The target was an ABM domain-containing protein from Sphingomonadaceae.

Target sequence: MAIGAFVTLTPKVGAAAELLERTVDVIADVRTEPGNLMSVTLRDPDQPEKIFLFEIYRDQAAIAAHKVAAHSVEKGPAVHALFGEPLHTAWFETVDWPEDPRS

Starting nanobody, numbered sequentially along its chain: QVQLQESGGGLVQAGGSLRLSCAASAADFSRYDFGWYRQAPGKERAAAAAATSEGGTYAADSVKGRFTISRDNAKNTVYLQMNSLKPEDTAVYYCAAFRYGLGYTRYWGQGTQVTVSS

Co-folded model of the target and the binder:
Amino acid sequence: MAIGAFVTLTPKVGAAAELLERTVDVIADVRTEPGNLMSVTLRDPDQPEKIFLFEIYRDQAAIAAHKVAAHSVEKGPAVHALFGEPLHTAWFETVDWPEDPRS
Amino acid sequence: QVQLQESGGGLVQAGGSLRLSCAASAADFSRYDFGWYRQAPGKERAAAAAATSEGGTYAADSVKGRFTISRDNAKNTVYLQMNSLKPEDTAVYYCAAFRYGLGYTRYWGQGTQVTVSS
Repeated sequence: MAIGAFVTLTPKVGAAAELLERTVDVIADVRTEPGNLMSVTLRDPDQPEKIFLFEIYRDQAAIAAHKVAAHSVEKGPAVHALFGEPLHTAWFETVDWPEDPRS
Repeated sequence: QVQLQESGGGLVQAGGSLRLSCAASAADFSRYDFGWYRQAPGKERAAAAAATSEGGTYAADSVKGRFTISRDNAKNTVYLQMNSLKPEDTAVYYCAAFRYGLGYTRYWGQGTQVTVSS
């Protein structure tokens, strides 16, 4: 089973636009990870300051690889510096999953 | 603050084994993720293995099946068991500790040299 993550990013006051820009940039790199099956940056019209991520990883090893990836080391500090609250992650196991969503 | 000290490097013949240790001074050791990175001459530093606080592990394709990362939360120590060593494994090996939170912090050790002779 793959592993789903729903991540909520809450920026510091005045940092929403910059956080969105930096998040979109790093998520493009995340999609290059062999074990990242999907990463999508989302906005909620009713919470326009927040940024949401929906991600699917192949397994726990893929998450470990993500944490040490070069783009995480390089870009992670600047992204996390813009948070006004600790990021929140809800974890899921996939039950049903289409054949490779990028194909 | 986390301080990391690597040990166990040295000169070894191809096909041999080494075990690297990373002693960590951290109040919340069990909440950190750890990685072993290596930097070969003229190359960028690259991850060889990682262990998450949730128990996940990763090894790069170039070392998969040969290198095993482990952690001992009671001793605040991370290990890298390196078997079937090859000359291309020659590098400075760095322990790194990562923690998610409000910010993002990453700590590096000073490195330990591993040299694999043919």

All structures and effects on binding described here came from a prediction model and are plausible estimates, not measurements.

The first variant carried lysine in place of Tyr100, in the nanobody's CDR3, and ranked far worse than the starting design. The tyrosine had rested against the target's Lys67 and His80, whereas the lysine variant could not be placed on the target with confidence. Losing the ring while bringing a positive charge near Lys67 was a plausible cause. The starting design remained the incumbent, the best design so far.

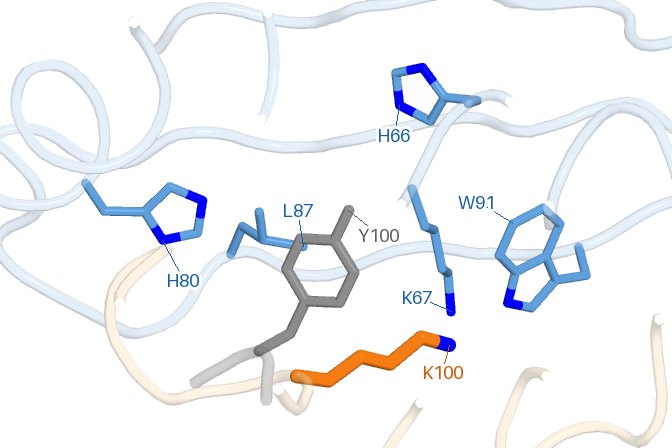
Lysine in place of Tyr100, with the old side chain gray, the new one orange, and target residues including Lys67 and His80 blue. In every panel, a dashed line is a polar contact in that particular model; the discussion ignores those that don't recur across predictions.

Tryptophan in place of Tyr58 in CDR2, together with alanine in place of Leu102 in CDR3, was expected to enhance affinity. The tryptophan kept the tyrosine's contacts with the target's Ala64, Ala65 and Val68 and also reached Ala61. The alanine gave up the leucine's contacts with target residues Phe83 through Pro86. A broad ring suits a helix face made of small nonpolar side chains, but neither edit was tested alone, so the gain belonged to the pair. Both were carried forward.

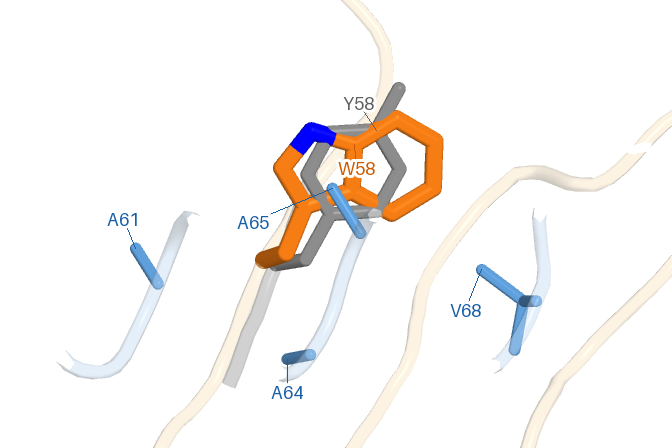
Tryptophan in place of Tyr58, beside the target's Ala61, Ala64, Ala65 and Val68.

Methionine in place of Thr105, in CDR3, was favored by the calculation. Neither residue made a lasting contact with the target, but the surroundings changed. The binder's Phe98 moved from the target's Lys67 and Val68 to Val73, and its Arg106 gained a hydrogen bond to the Val73 backbone. In CDR2, Glu54 lost its salt bridge to Lys67. The benefit was presumably indirect, perhaps through the way CDR3 settled, and this variant became the incumbent.

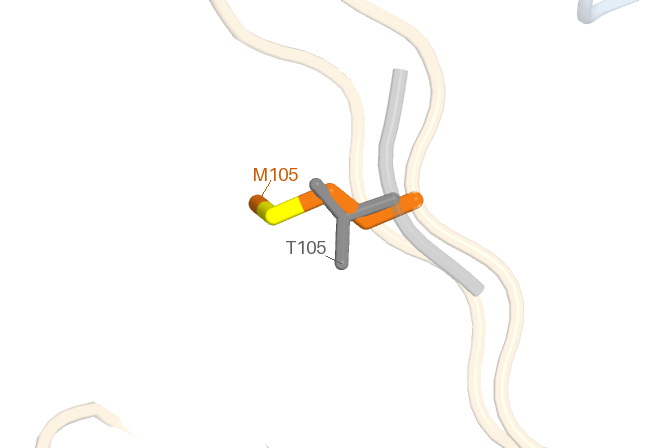
Methionine in place of Thr105, with no target residue near enough to be drawn.

With leucine in place of Thr52, in CDR2, the design ranked far worse. Threonine had touched only the target's Ala64, while leucine reached Ile63 and Lys67 as well. The added contacts did not explain the decline, although the larger side chain may have crowded the helix or disturbed the neighborhood of Lys67. Threonine was retained.

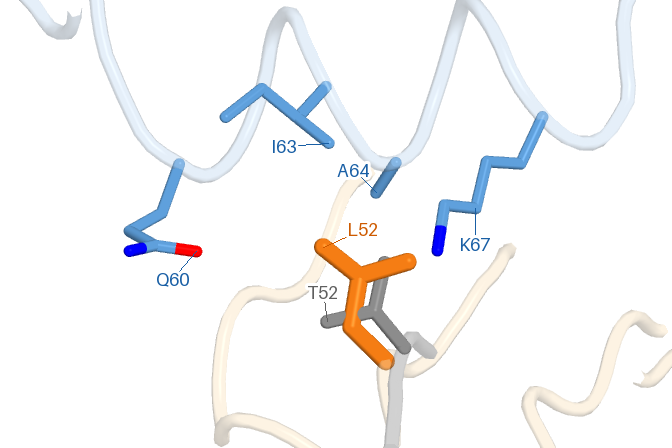
Leucine in place of Thr52, near the target's Ile63, Ala64 and Lys67.

Lysine in place of Asp33, in CDR1, was strongly disfavored by the calculation. The aspartate had lain against the target's Lys67 and formed a salt bridge with it, and after the edit no reliable binding arrangement emerged. Reversing the charge probably turned an attraction into a repulsion between two lysines. The incumbent kept its aspartate.

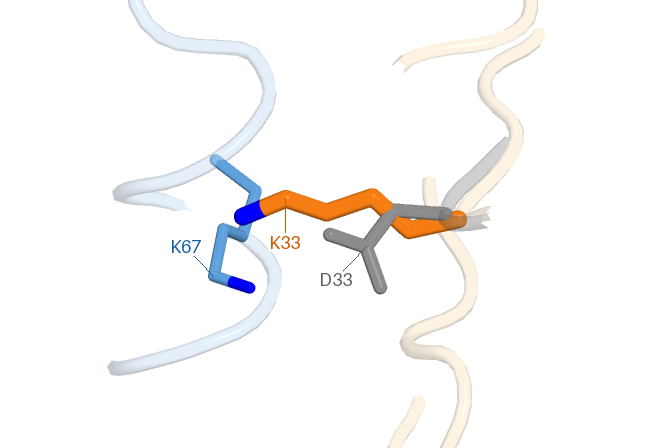
Lysine in place of Asp33, overlaid on the earlier design's pose beside the target's Lys67.

A variant with glutamine in place of Arg106, in CDR3, ranked better. Arginine had hydrogen-bonded to the backbone of the target's Val73 and leaned on Pro77. Glutamine kept the bond and let go of the proline. A backbone carbonyl needs no charged partner, so a shorter, neutral donor may have done the same job at a lower cost in flexibility and desolvation. The glutamine joined the incumbent.

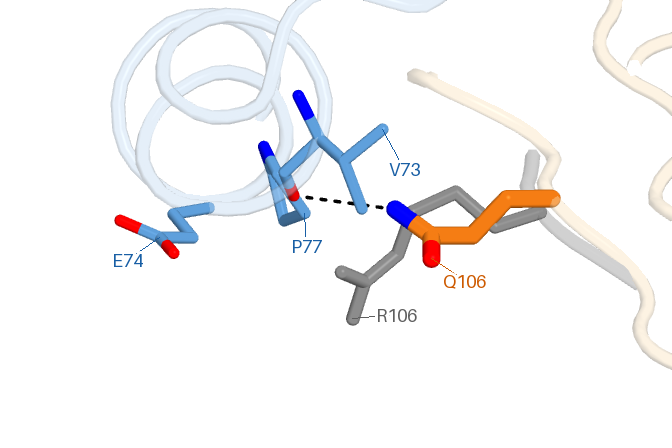
Glutamine in place of Arg106, near the target's Val73, Glu74 and Pro77.

Glutamine in place of Phe98, also in CDR3, left the ranking about the same. The ring's contact with the target's Val73 gave way to a hydrogen bond to the Lys67 backbone, and the binder's framework residue Tyr37 picked up Val73. The backbones of the binder's Gly101 and Ala102 gained hydrogen bonds to the target's Leu87 and His80, respectively. Meanwhile its Tyr100 lost contact with those two residues, and its Gln106 lost the bond to Val73. Gains and losses apparently balanced, and the incumbent stood.

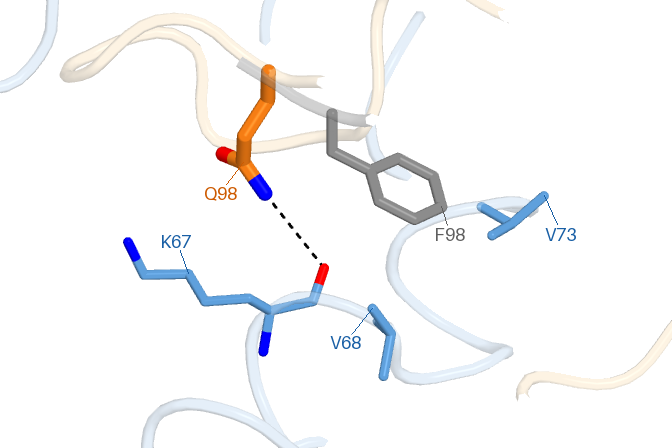
Glutamine in place of Phe98, near the target's Lys67, Val68 and Val73.

Leucine in place of Gly35, in CDR1, was expected to reduce affinity sharply. The glycine had only grazed the target's Val68, and the leucine variant had no dependable placement. What looked like a gap to fill was probably space that Val68 needed for its approach. The edit was dropped.

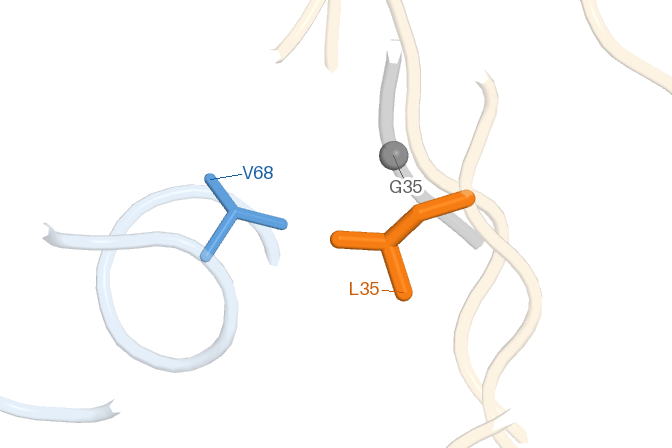
Leucine in place of Gly35, beside the target's Val68.

Leucine in place of Gly56, in CDR2, ranked worse. Where glycine had brushed the target's Gln60 and Ala64, leucine sat against Gln60 and Ile63. The binder's Glu54 regained its salt bridge to Lys67, while its Tyr100 lost contact with Leu87. The contacts gave no clear reason for the decline, but glycine may have allowed a loop shape or close approach that a bulky residue hindered. The incumbent was unchanged.

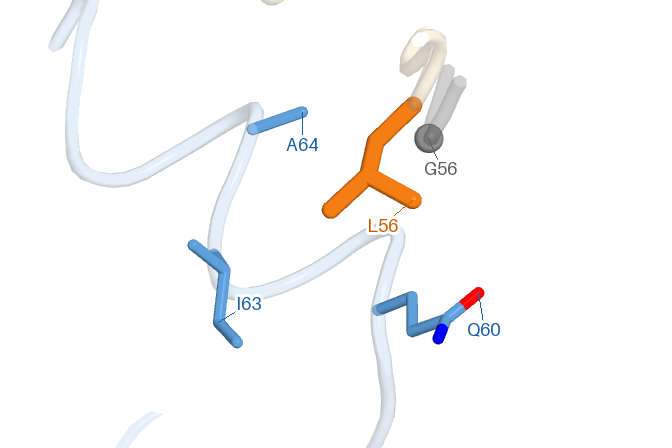
Leucine in place of Gly56, near the target's Gln60, Ile63 and Ala64.

The calculation strongly disfavored lysine in place of Ala50, in CDR2. The alanine's methyl group had fitted against the target's Ala64 and Val68. With lysine the nanobody adopted a different pose, in which the new side chain hydrogen-bonded to the Lys67 backbone and touched Val73. A long, charged residue apparently could not be housed in the original nonpolar site, and alanine stayed.

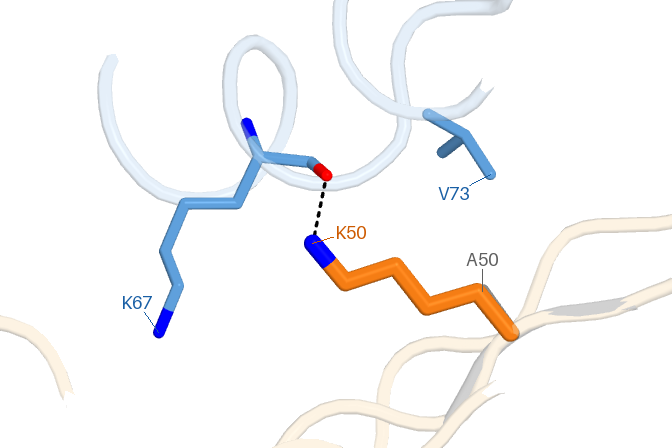
Lysine in place of Ala50, with the old binder overlaid on the new pose near the target's Lys67 and Val73.

Methionine in place of Glu54 in CDR2, combined with glutamine in place of Phe98 in CDR3, made no appreciable difference to predicted affinity. The glutamate had no persistent target contact in the incumbent, while methionine reached the target's Trp91. The glutamine gave up the ring's contact with Val73 and only skimmed Lys67. Elsewhere in the binder, Tyr37 gained Val73, and the backbones of Gly101 and Gly103 formed hydrogen bonds to Leu87 and Ser72, respectively. Against this, Trp58 lost Ala61, and Tyr100 lost His80 and Leu87. The exchange seemed even, and neither edit was kept.

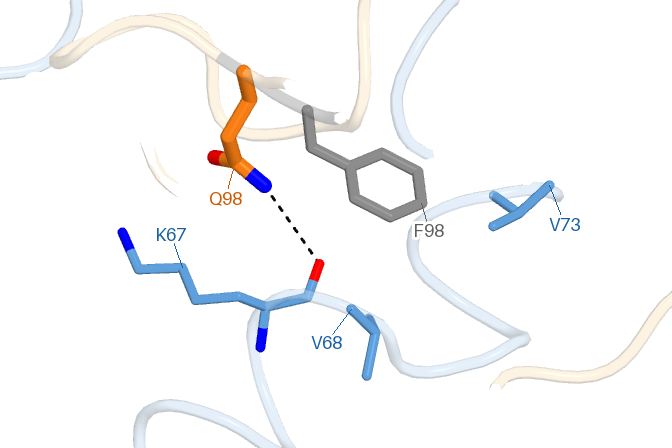
Glutamine in place of Phe98 in the double variant, near the target's Lys67, Val68 and Val73.

With leucine in place of Tyr100, the design ranked about level with the incumbent. Leucine met the same target residues that tyrosine now did, His80 and Leu87. Taken with the earlier lysine variant, this suggested that the position called for nonpolar bulk and could do without the ring or its hydroxyl. Tyrosine was retained.

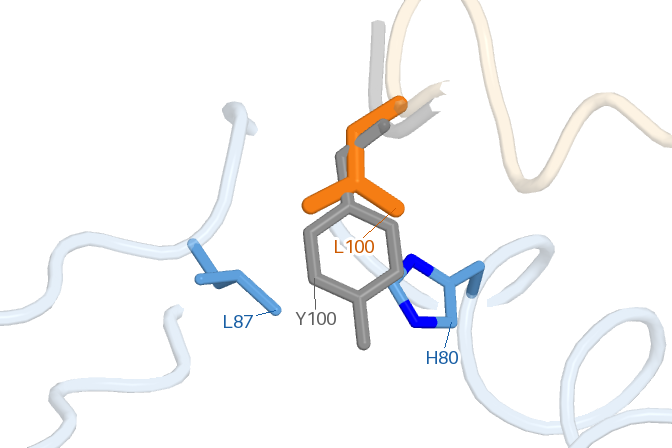
Leucine in place of Tyr100, beside the target's His80 and Leu87.

Phenylalanine in place of Gln106 was expected to reduce affinity greatly. The ring touched the target's Val73 but could not hydrogen-bond to its backbone. The binder's Phe98 shifted from Val73 to Val68, and its Glu54 recovered the salt bridge to Lys67. Since both arginine and glutamine had supplied the backbone bond, its loss was a likely contributor, perhaps along with the displacement of Phe98. Glutamine stayed.

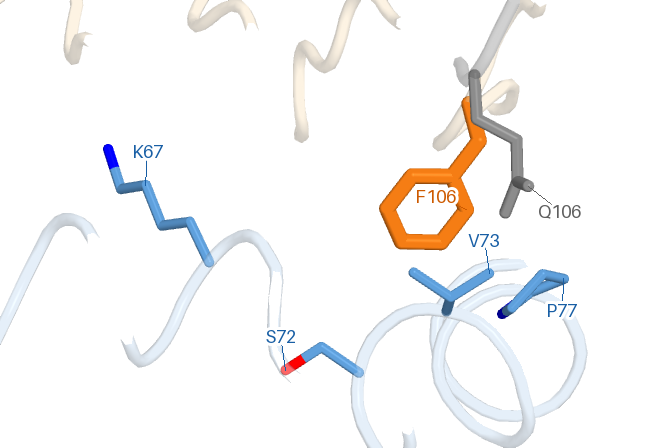
Phenylalanine in place of Gln106, near the target's Ser72, Val73 and Pro77.

A variant with methionine in place of Glu54 and proline in place of Gly103, in CDR3, was neither favored nor disfavored. The methionine made only glancing contact with the target's Gln60 and Trp91, where glutamate had held no steady partner. The proline lost the glycine's faint contact with His80. Both positions seemed peripheral to the interface, and the incumbent remained.

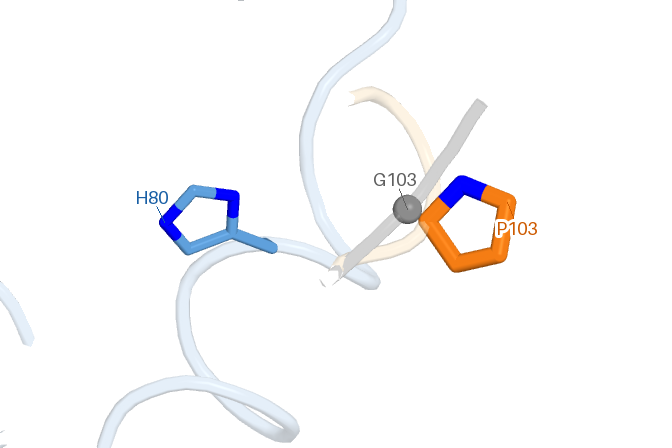
Proline in place of Gly103, near the target's His80.

Glutamate in place of Gly35 ranked far worse. The glycine's light touch on the target's Val68 was replaced by no trustworthy pose at all. Burying a carboxylate beside a valine would be costly, but nonpolar leucine had also fared badly here, so size was the simpler explanation for both. Glycine was kept.

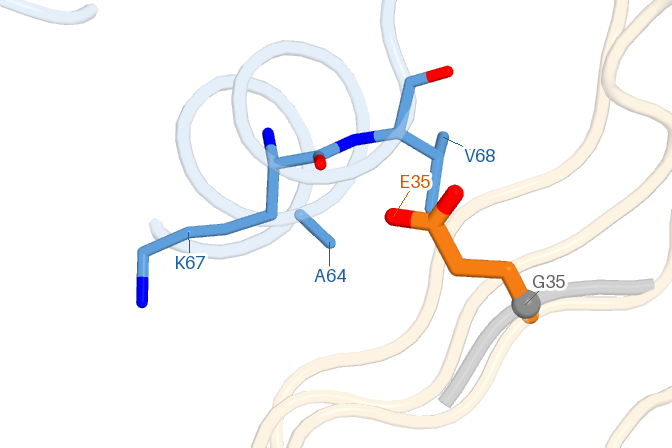
Glutamate in place of Gly35, overlaid on the earlier design's pose near the target's Ala64, Lys67 and Val68.

Isoleucine in place of Ala50, paired with threonine in place of Tyr104 in CDR3, was heavily disfavored by the calculation. The alanine had met the target's Ala64 and Val68, and the tyrosine had covered Gly76, Pro77 and His80. With both replaced, the position of the nanobody became uncertain. Crowding at the first site, lost coverage at the second, or both could have been responsible. Neither edit was adopted.

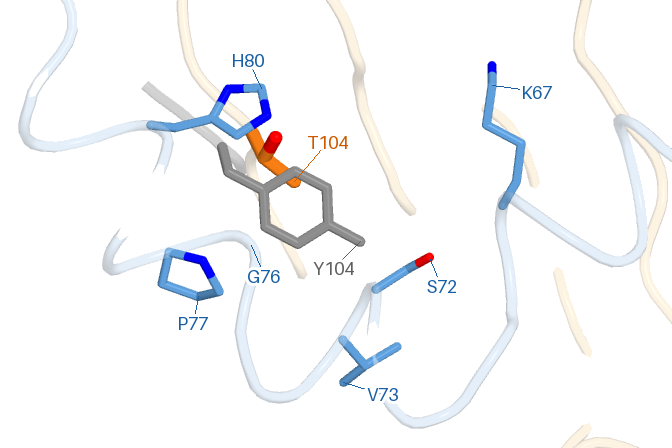
Threonine in place of Tyr104, overlaid on the earlier design's pose near the target's Gly76, Pro77 and His80.

Isoleucine in place of Gly56 was expected to reduce affinity. It pressed against the target's Gln60, which glycine had only brushed along with Ala64. The binder's Trp58 lost Ala64, and its Tyr100 lost His80 and Leu87. New contacts from its Phe98 to Val68, Ala102 to Ser72 and Trp108 to Val73 apparently did not compensate. As with leucine, bulk here seemed to unsettle the fit elsewhere, and the edit was set aside.

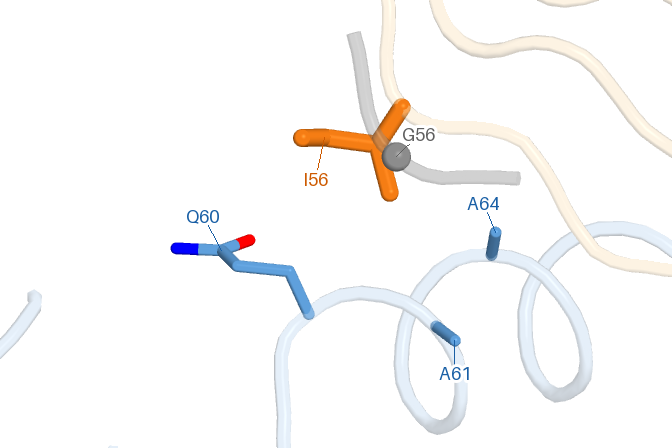
Isoleucine in place of Gly56, near the target's Gln60, Ala61 and Ala64.

Phenylalanine in place of Tyr104 left predicted affinity essentially unchanged. The ring kept the target's Gly76 and His80, left Pro77, and reached Val79, Phe83 and Leu87. The binder's Ala102 gained His66 and Lys67 and its Met105 gained His80, while its Tyr100 lost His80 and Leu87. The hydroxyl appeared dispensable, with CDR3 finding another, comparable way to cover this patch. The incumbent stood.

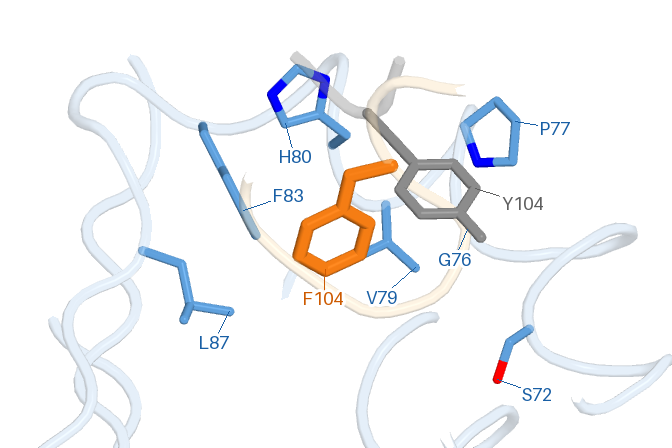
Phenylalanine in place of Tyr104, among the target's Gly76, Val79, His80, Phe83 and Leu87.

With leucine in place of Ala50, the design ranked far worse. Alanine had sat against the target's Ala64 and Val68, but the leucine variant could not be positioned reliably. Because leucine is nonpolar too, the result pointed to a lack of room, which also fitted the lysine variant and the pair containing isoleucine. Alanine was retained.

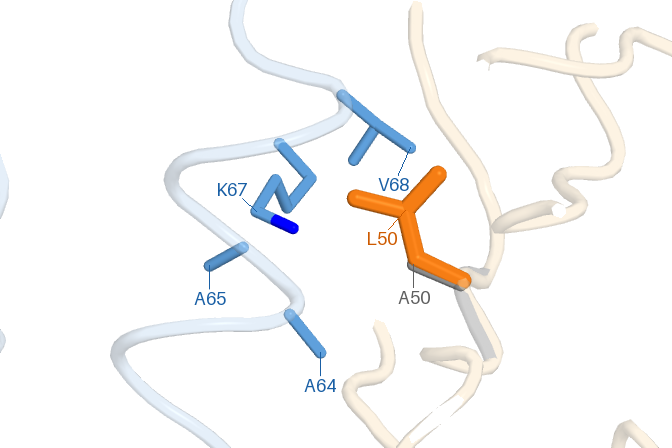
Leucine in place of Ala50, overlaid on the earlier design's pose near the target's Ala64, Ala65 and Val68.

The best design overall was therefore the one carrying tryptophan in place of Tyr58, alanine in place of Leu102, methionine in place of Thr105 and glutamine in place of Arg106. It ranked far better than the starting nanobody, and its interface was predicted with confidence.

Final sequence: QVQLQESGGGLVQAGGSLRLSCAASAADFSRYDFGWYRQAPGKERAAAAAATSEGGTWAADSVKGRFTISRDNAKNTVYLQMNSLKPEDTAVYYCAAFRYGAGYMQYWGQGTQVTVSS

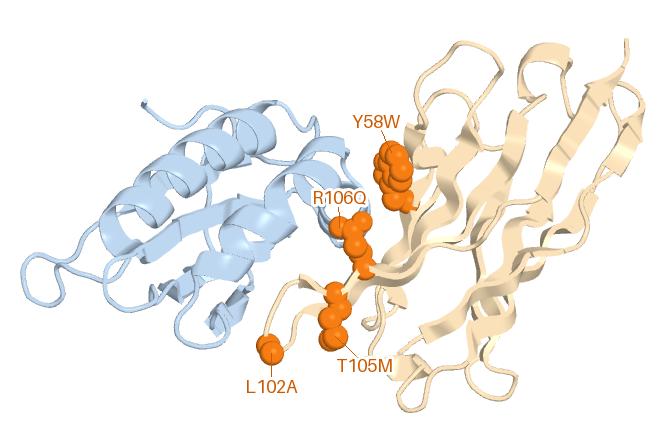
The whole final complex, with the target pale blue, the binder pale orange, and the side chains that differ from the start as orange spheres.

The predictions favored a binder that fitted closely over the target's helical surface from Ala61 to His80 and reached the loop residue Leu87. Around the target's Ala64 and Val68, they favored small binder residues, namely Gly35, Ala50, Thr52 and Gly56, flanked by a broad ring at position 58. Tryptophan served there, though it was tested only together with Ala102. The framework residues Tyr37 and Ala47 also met Val68, the tyrosine through a hydrogen bond to the valine's backbone, but neither was varied.

At the target's Lys67, the predictions favored the acidic partner Asp33, while a second salt bridge from Glu54 appeared unnecessary. At Val73 they favored a side chain at binder position 106 that could hydrogen-bond to the backbone, with glutamine ahead of arginine. Over the patch formed by Gly76, Pro77, His80 and Leu87, they accepted tyrosine or leucine at position 100 and either tyrosine or phenylalanine at 104. Position 98 tolerated both phenylalanine and glutamine, and methionine was preferred to threonine at 105 without touching the target in any lasting way.

The changes to avoid, by these predictions, were lysine at binder positions 33 or 100, phenylalanine at 106, and added bulk at 35, 50, 52 or 56, even where the larger side chain made new contacts.